# Designing a minibinder for ribose-5-phosphate isomerase B

Target sequence: MKIYIGTDHAGFELKEELKSFLESLGCKVKDMGAYEFDETDDYPDFIWPVVKSVAEDISRGLDTRGIVIGGSGQGEAIVANKVRGIRAAVVYDEYSAKMSREHNDANIISLGNRTLTIDKAKALVKIWLETPFSNEERHKRRIEKIKKLENDNL

Starting binder sequence: SLRPADRNSPEYERDVAAFREINRLKRAGDYEGARRALLELLAIARIRAFVPSAEHMLARVEAAIRAQQ

Predicted starting complex, target first:
Amino acid sequence: MKIYIGTDHAGFELKEELKSFLESLGCKVKDMGAYEFDETDDYPDFIWPVVKSVAEDISRGLDTRGIVIGGSGQGEAIVANKVRGIRAAVVYDEYSAKMSREHNDANIISLGNRTLTIDKAKALVKIWLETPFSNEERHKRRIEKIKKLENDNL
Amino acid sequence: SLRPADRNSPEYERDVAAFREINRLKRAGDYEGARRALLELLAIARIRAFVPSAEHMLARVEAAIRAQQ
């Protein structure tokens, strides 16, 4: 599985730790930055390339996901959900990690470096990677309604 | 030895302050000053995640110095 990952300065250390962790799980990691620690950077500059790359790969039928990181992960999820075909979920505990997949087929997760320890973030990422979409009809129907909204409004 | 970042540690605040000065020097075009500060940061590095950043910045700063020659 290919994973695009990106952050501004706020998630910098977590991004570096997660890259090694994901590689140890056999993932192909694409680091979209930031590559240099700079307190004055702006998260949309780094999150957008991750999200666009995931969306493009998914549109080609590739097995690709993304991880975006910030202080709380809120703004990063907002940016991610501006792109057609993306379902980004903020993940902050085991239940949100599992539900991001089982019910929502999330192709991107957003993590908060200020709210998660490194070990907790690794555990949540593993749950997200290993939890399949349930394929229950009610969840498929709801996702199709989201896709229709995107097509009508983006 | 290198260790995970701890936002509350003196080492974290020291390294962030170093990056702040390095970025100021780069924006001012003082690439030799930035190079020296990066080498000093790497010599005392304690935080694992900051080493790749400092190495990446150093390579770019050295390229900028060569481009001025």

All structures and binding effects described here are computed, and confirming them would take experiments.

## Trial 1: R to K at position 7, R to A at position 48

Binder loop residue R7 hydrogen-bonds to the target's A10 backbone and forms a salt bridge with E13, while R48 on binder helix 3 pairs with target E17. What happens when both are replaced?

Predicted affinity falls, and the starting design remains the parent, the best so far. K7 rests against target E13 and bonds to the N113 backbone, but A48 has no steady contact. Losing both salt bridges is a likely cause.

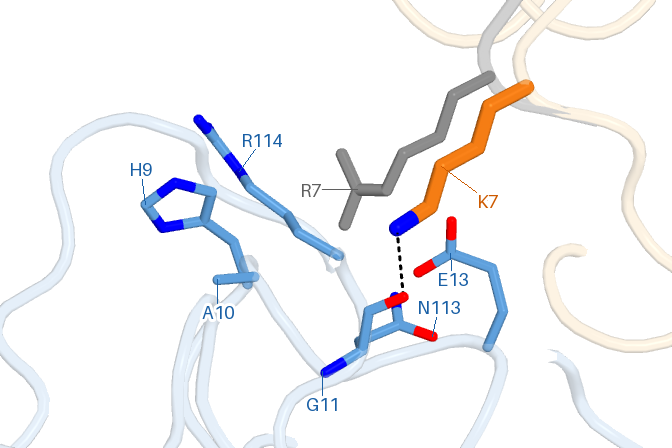
R to K at position 7 near target A10, E13 and N113, with the old side chain in gray, the new in orange and target residues in blue. In every panel, a dashed line is a polar contact in that particular model; some don't hold up in repeat predictions, and the text doesn't count them.

## Trial 2: R to K at position 7, F to I at position 19

Binder R7 engages target A10 and E13, and F19 on helix 1 lies against target F37. How do lysine and isoleucine compare?

The pair lowers predicted affinity and is dropped. K7 keeps the A10 backbone bond without the E13 salt bridge, and I19 still meets F37. Either the missing charge pair or the missing aromatic ring could be responsible.

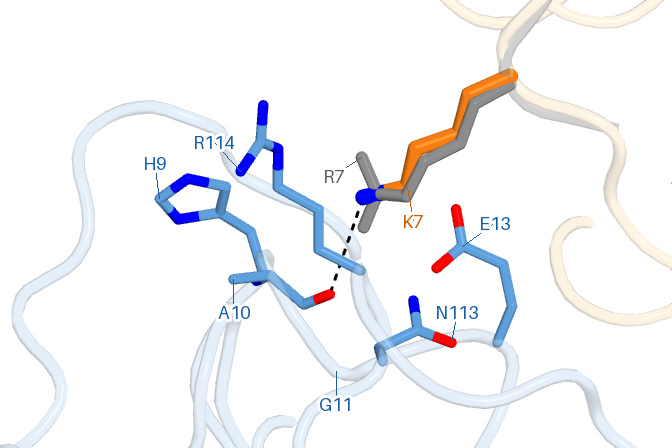
R to K at position 7, with target A10, E13, N113 and R114.

## Trial 3: K to R at position 26, H to R at position 56

Target E36 forms a salt bridge with binder K26 and a hydrogen bond with binder H56, which also nestles against Y35 and E36. What do two arginines do here?

Predicted affinity falls, so the parent stays. R26 preserves the salt bridge, but R56 only bonds to the Y35 backbone. Histidine's compact ring may fit better than a long, flexible chain.

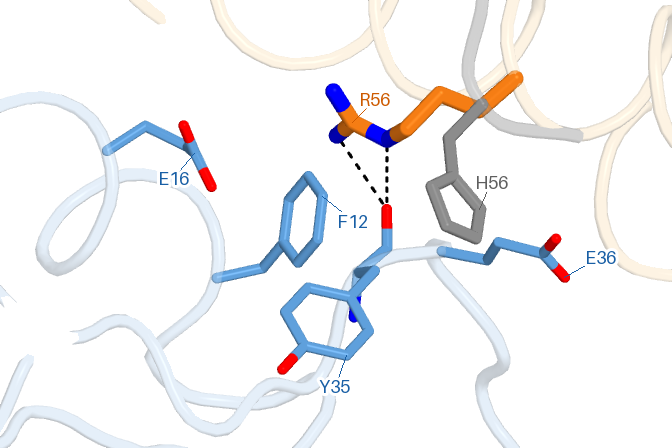
H to R at position 56, with target F12, E16, Y35 and E36.

## Trial 4: F to L at position 50, R to N at position 60

On binder helix 3, F50 contacts target F12 and F37, and R60 pairs with target E36. What is the effect of smaller side chains?

They lower predicted affinity and are not kept. L50 still reaches both rings, and N60 hydrogen-bonds to E36. Partners are retained, but aromatic contact and charge attraction probably suit them better.

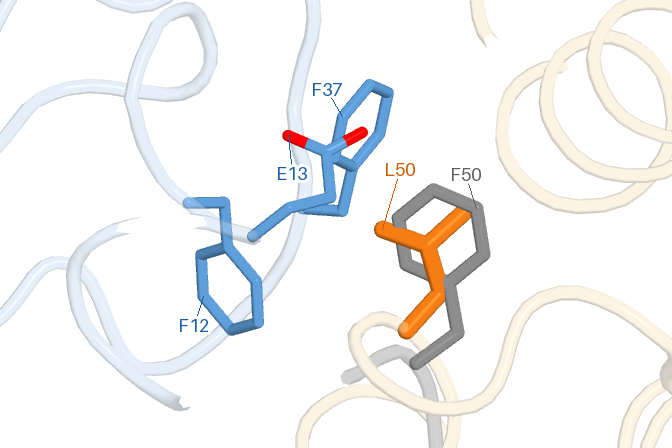
F to L at position 50, with target F12, E13 and F37.

## Trial 5: F to H at position 19, P to K at position 52

Binder F19 lies against target F37, while P52 on helix 3 only grazes target E16. How do polar replacements fare?

Predicted affinity rises, making this the parent. H19 keeps the F37 contact, and K52 forms a salt bridge with E16 despite the target's like-charged K19 nearby. Binder R48 gains hydrogen bonds to target S20 and the E16 backbone, though binder R7 loses its E13 salt bridge. Engaging E16 plausibly helps, but neither substitution is tested alone.

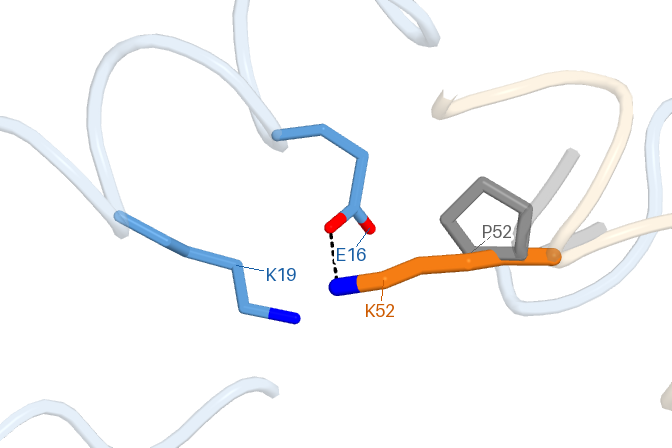
P to K at position 52, with target E16 and K19.

## Trial 6: F to V at position 50, H to F at position 56

Binder F50 sits against target F12 and F37, and H56 against Y35 and E36. What follows from shrinking one and making the other nonpolar?

Predicted affinity falls sharply, and the parent stands. No reliable bound arrangement emerges, so the new contacts are unknown. Valine may be too short for the target's rings, and phenylalanine cannot supply histidine's hydrogen bond to E36.

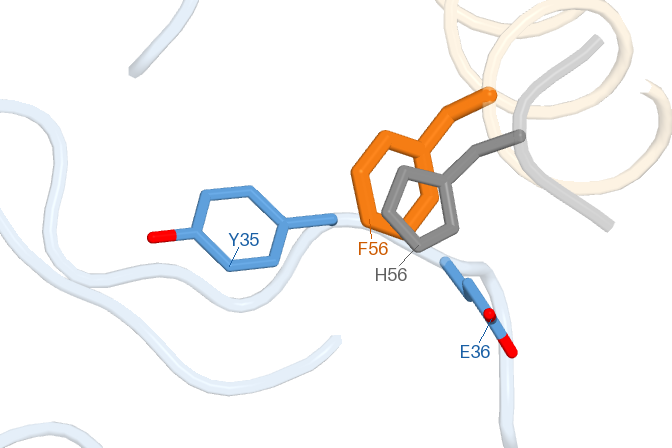
H to F at position 56, with target Y35 and E36.

## Trial 7: A to L at position 5, R to Q at position 60

Binder loop residue A5 brushes target N113 and R114, while R60 pairs with E36. How does this exchange play out?

The variant is set aside because predicted affinity falls. The binder shifts, with L5 against target E13 and Q60 hardly reaching E36. As in trial 4, a neutral residue at position 60 gives up a salt bridge, which may contribute.

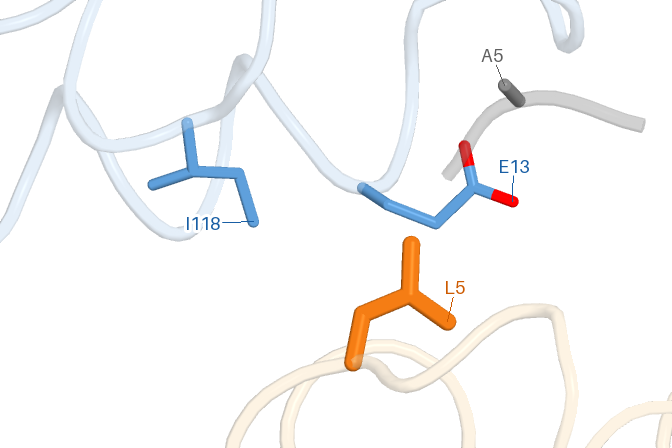
A to L at position 5, with target E13 and I118 and the old binder overlaid on the new pose.

## Trial 8: D to Q at position 6, S to L at position 53

Binder D6 has no steady target contact, whereas S53 on helix 3 touches target F12 and hydrogen-bonds to the F37 backbone. What do longer side chains bring?

A steep fall in predicted affinity rules them out. Q6 skims target E13, and L53 contacts F12, Y35, E36 and F37 but has no hydroxyl for the backbone bond. Binder K52 also loses its E16 salt bridge. The wider contact probably cannot repay these polar losses.

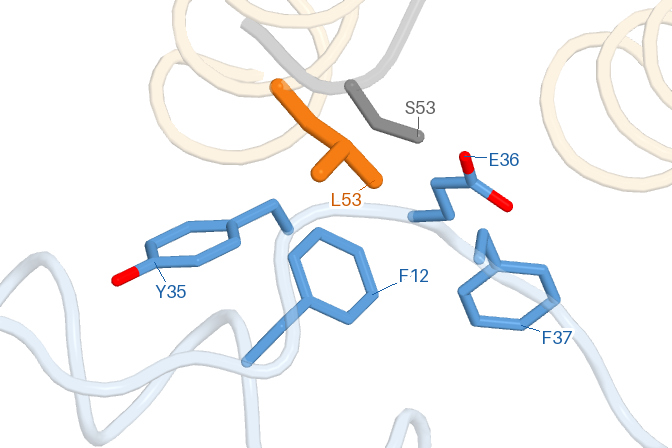
S to L at position 53, with target F12, Y35, E36 and F37.

## Trial 9: P to Q at position 4, H to W at position 19

Binder loop residue P4 lightly touches target N113, R114, L116 and T117, and H19 meets F37. What happens when both grow?

Predicted affinity drops far below that of the parent, which stays. Q4 reaches target I118 and W19 still meets F37, but the binder moves and its R48 loses both hydrogen bonds. Tryptophan's bulk or the loss of proline's rigidity may disturb the fit.

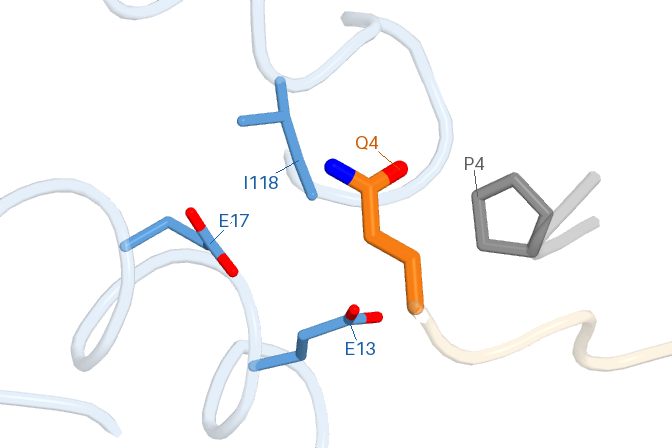
P to Q at position 4, with target E13, E17 and I118 and the old binder overlaid on the new pose.

## Trial 10: R to M at position 3, A to V at position 5

In the binder's opening loop, R3 grazes target T117, and A5 grazes N113 and R114. Does added hydrophobicity matter here?

Predicted affinity is essentially unchanged, and the parent is retained. M3 finds no steady partner, while V5 lies against target E13 and I118. Binder R7 and Y12 gain polar bonds to E13, but binder F50 leaves target F12, so gains and losses may cancel.

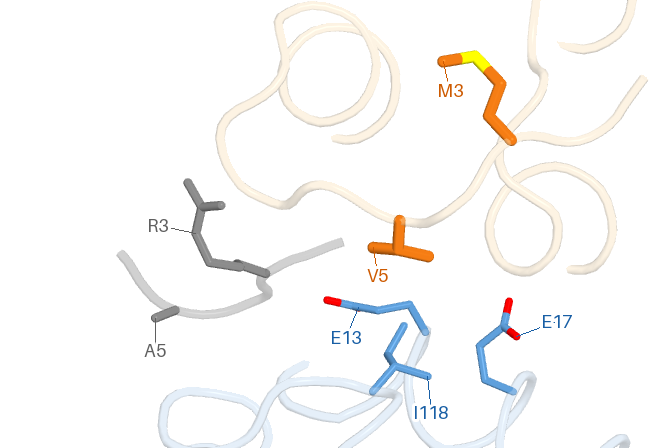
A to V at position 5 and R to M at position 3, with target E13, E17 and I118 and the old binder overlaid on the new pose.

## Trial 11: N to D at position 23, R to Q at position 48

N23 on binder helix 1 hydrogen-bonds to the target's F37 backbone, and binder R48 engages E16, E17 and S20. How does a more negative binder fare?

Predicted affinity falls steeply, and the pair is discarded. The binder shifts, D23 loses the backbone bond and faces the like-charged target D38, and Q48 scarcely reaches arginine's former partners. Both substitutions seem poorly matched to this acidic surface.

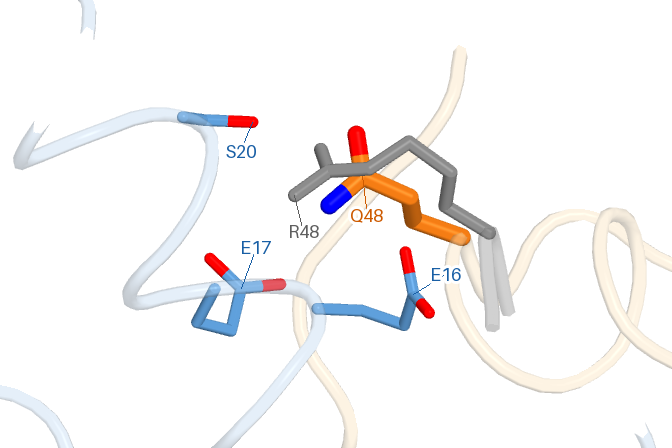
R to Q at position 48, with target E16, E17 and S20.

## Trial 12: V to Y at position 16, R to K at position 20

On binder helix 1, V16 touches target F37 and R20 pairs with target E39. What do tyrosine and lysine change?

Predicted affinity falls, leaving the parent in place. Y16 still meets F37, but K20 touches E39 without a salt bridge. The binder shifts, its R27 takes over that pairing, and its R48 loses both hydrogen bonds. The larger ring may force a less favorable placement.

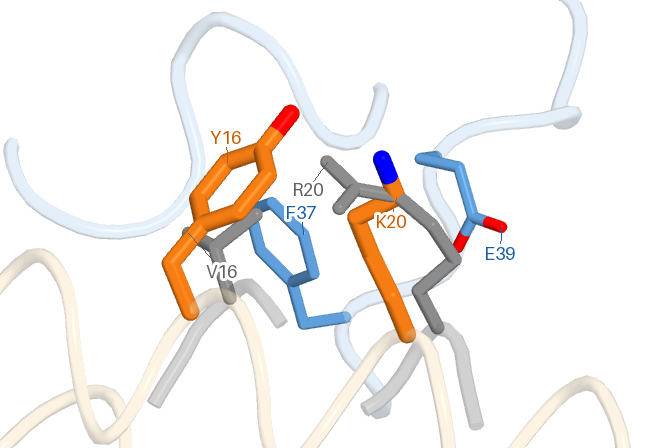
V to Y at position 16 and R to K at position 20, with target F37 and E39.

## Trial 13: P to Y at position 4, K to N at position 52

Binder P4 only skims the target around N113 to T117, while K52 pairs with E16 close to target K19. What do a ring and an amide offer?

Together they raise predicted affinity and give the new parent. Y4 lies across target E13, E17 and I118, and N52 hydrogen-bonds to E16 with no charge to repel K19. Binder R7 and Y12 gain polar bonds to E13, although binder R48 loses its hydrogen bonds. Broader loop contact and reduced repulsion could both contribute.

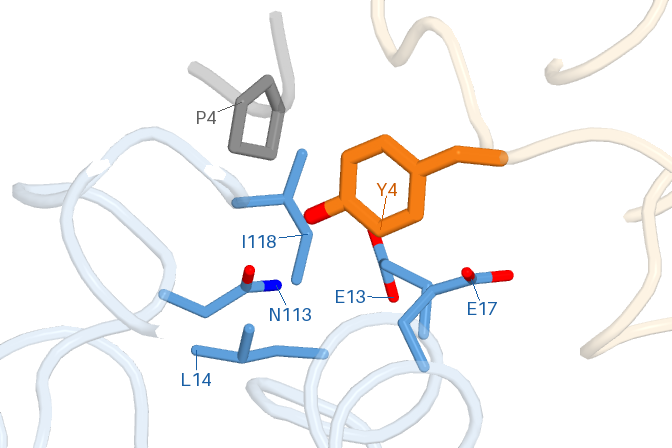
P to Y at position 4, with target E13, L14, E17, N113 and I118 and the old binder overlaid on the new pose.

## Trial 14: R to G at position 7, A to F at position 49

Binder R7 pairs with target E13, and A49 on helix 3 sits against F12, E13 and E16. What comes of removing one side chain and enlarging the other?

Predicted affinity falls, so neither is kept. G7 has no steady contact, F49 meets the same residues as alanine, and binder Y4 loses target E17 and I118. A more flexible loop without its salt bridge, or crowding at position 49, could explain this.

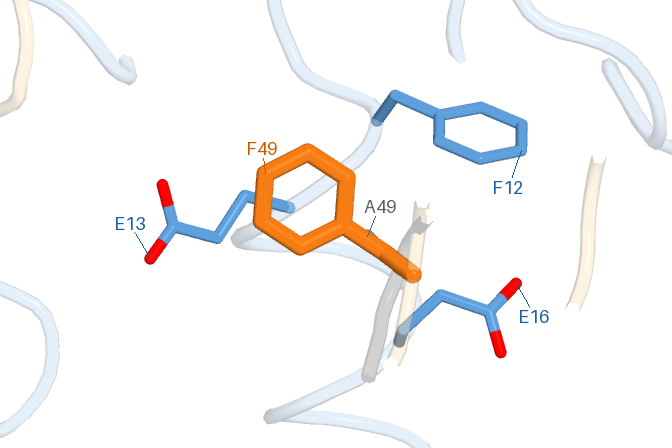
A to F at position 49, with target F12, E13 and E16.

## Trial 15: R to W at position 7, H to Y at position 19

Binder R7 pairs with target E13 but lies near the like-charged R114, and H19 rests on target F37. How do large aromatic residues compare?

The parent stays, as predicted affinity falls a long way. W7 leans on target N113 and R114 with no salt bridge, and Y19 keeps F37. Binder Y12 and N52 lose their hydrogen bonds to target E13 and E16. These polar losses likely outweigh any relief from repulsion.

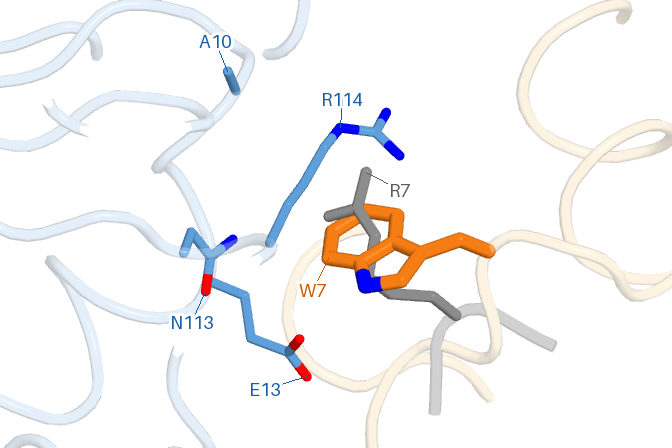
R to W at position 7, with target A10, E13, N113 and R114.

## Trial 16: A to L at position 37, A to T at position 45

Neither A37 on binder helix 2 nor A45 in the following loop steadily touches the target. What does replacing them do?

Predicted affinity rises, and this becomes the parent. L37 and T45 also make no steady target contact, but binder Y4 adds contact with target L14 and a hydrogen bond to N113. Any effect is presumably indirect, and the contacts do not show how it arises.

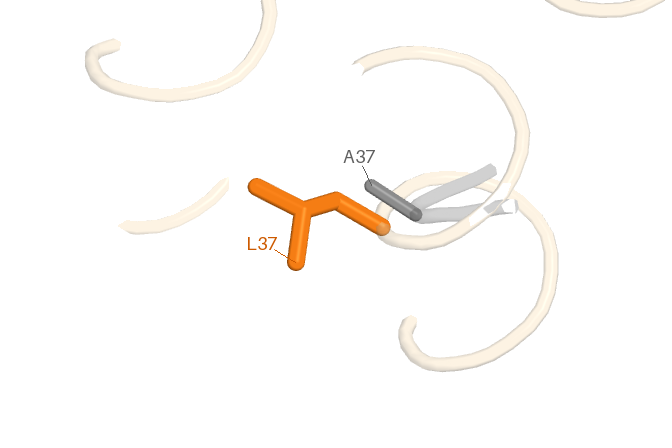
A to L at position 37, with no target residue close enough to be drawn.

## Trial 17: N to W at position 23, K to M at position 26

Binder N23 bonds to the target's F37 backbone and touches D38, while K26 pairs with E36. How do more hydrophobic residues fare?

They lower predicted affinity and are not adopted. W23 keeps the backbone bond and contacts target E36 and D38, but M26 has no steady partner. The lost salt bridge may matter, as may binder Y4 losing target L14 and N113.

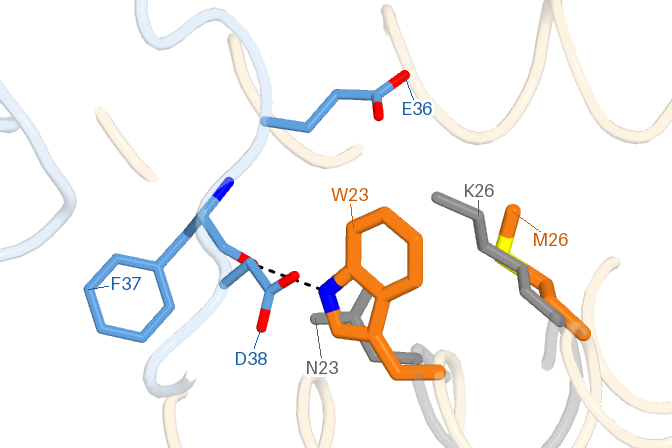
N to W at position 23 and K to M at position 26, with target E36, F37 and D38.

## The final design

The best design comes from trial 16 and carries Y4, H19, L37, T45 and N52. Its predicted affinity is far above the start's, and its interface is modelled with confidence.

Final binder sequence: SLRYADRNSPEYERDVAAHREINRLKRAGDYEGARRLLLELLAITRIRAFVNSAEHMLARVEAAIRAQQ

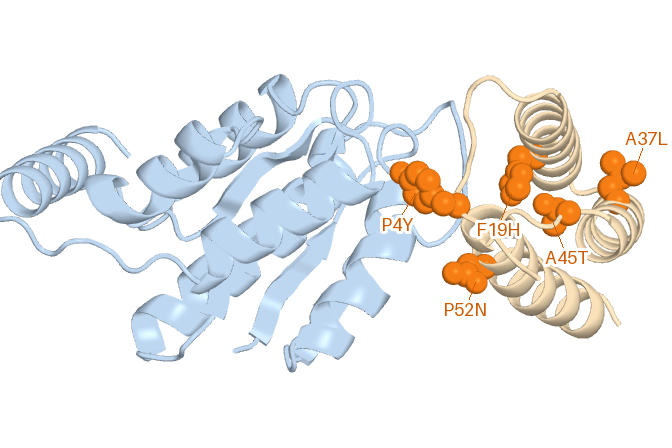
The whole final complex, with the target in pale blue, the binder in pale orange and side chains that differ from the start as orange spheres.

## What this target wants from a binder

Because substitutions come in pairs, preferences at single positions are inferences. The predictions favor positive residues facing the target's glutamates: binder R7 at E13, R48 at E17, R20 at E39, and K26 and R60 at E36. Target E16, with K19 beside it, suits a polar partner at binder position 52, asparagine in the best design.

Around target F12, Y35 and F37, the predictions favor aromatic F50 and the compact binder residues V16, H19 and A49. Hydrogen bonds complete this patch, from binder N23 and S53 to the F37 backbone and from H56 to E36. In the binder's loop, tyrosine at position 4 offers both a broad ring for target E13, L14, E17 and I118 and a hydrogen bond to N113.

The predictions argue against removing the arginines that pair with glutamates, placing an acid near target D38, or putting nonpolar residues at binder positions 53 and 56. They also disfavor tryptophan or tyrosine at binder position 19, and extra bulk at 16 and 49.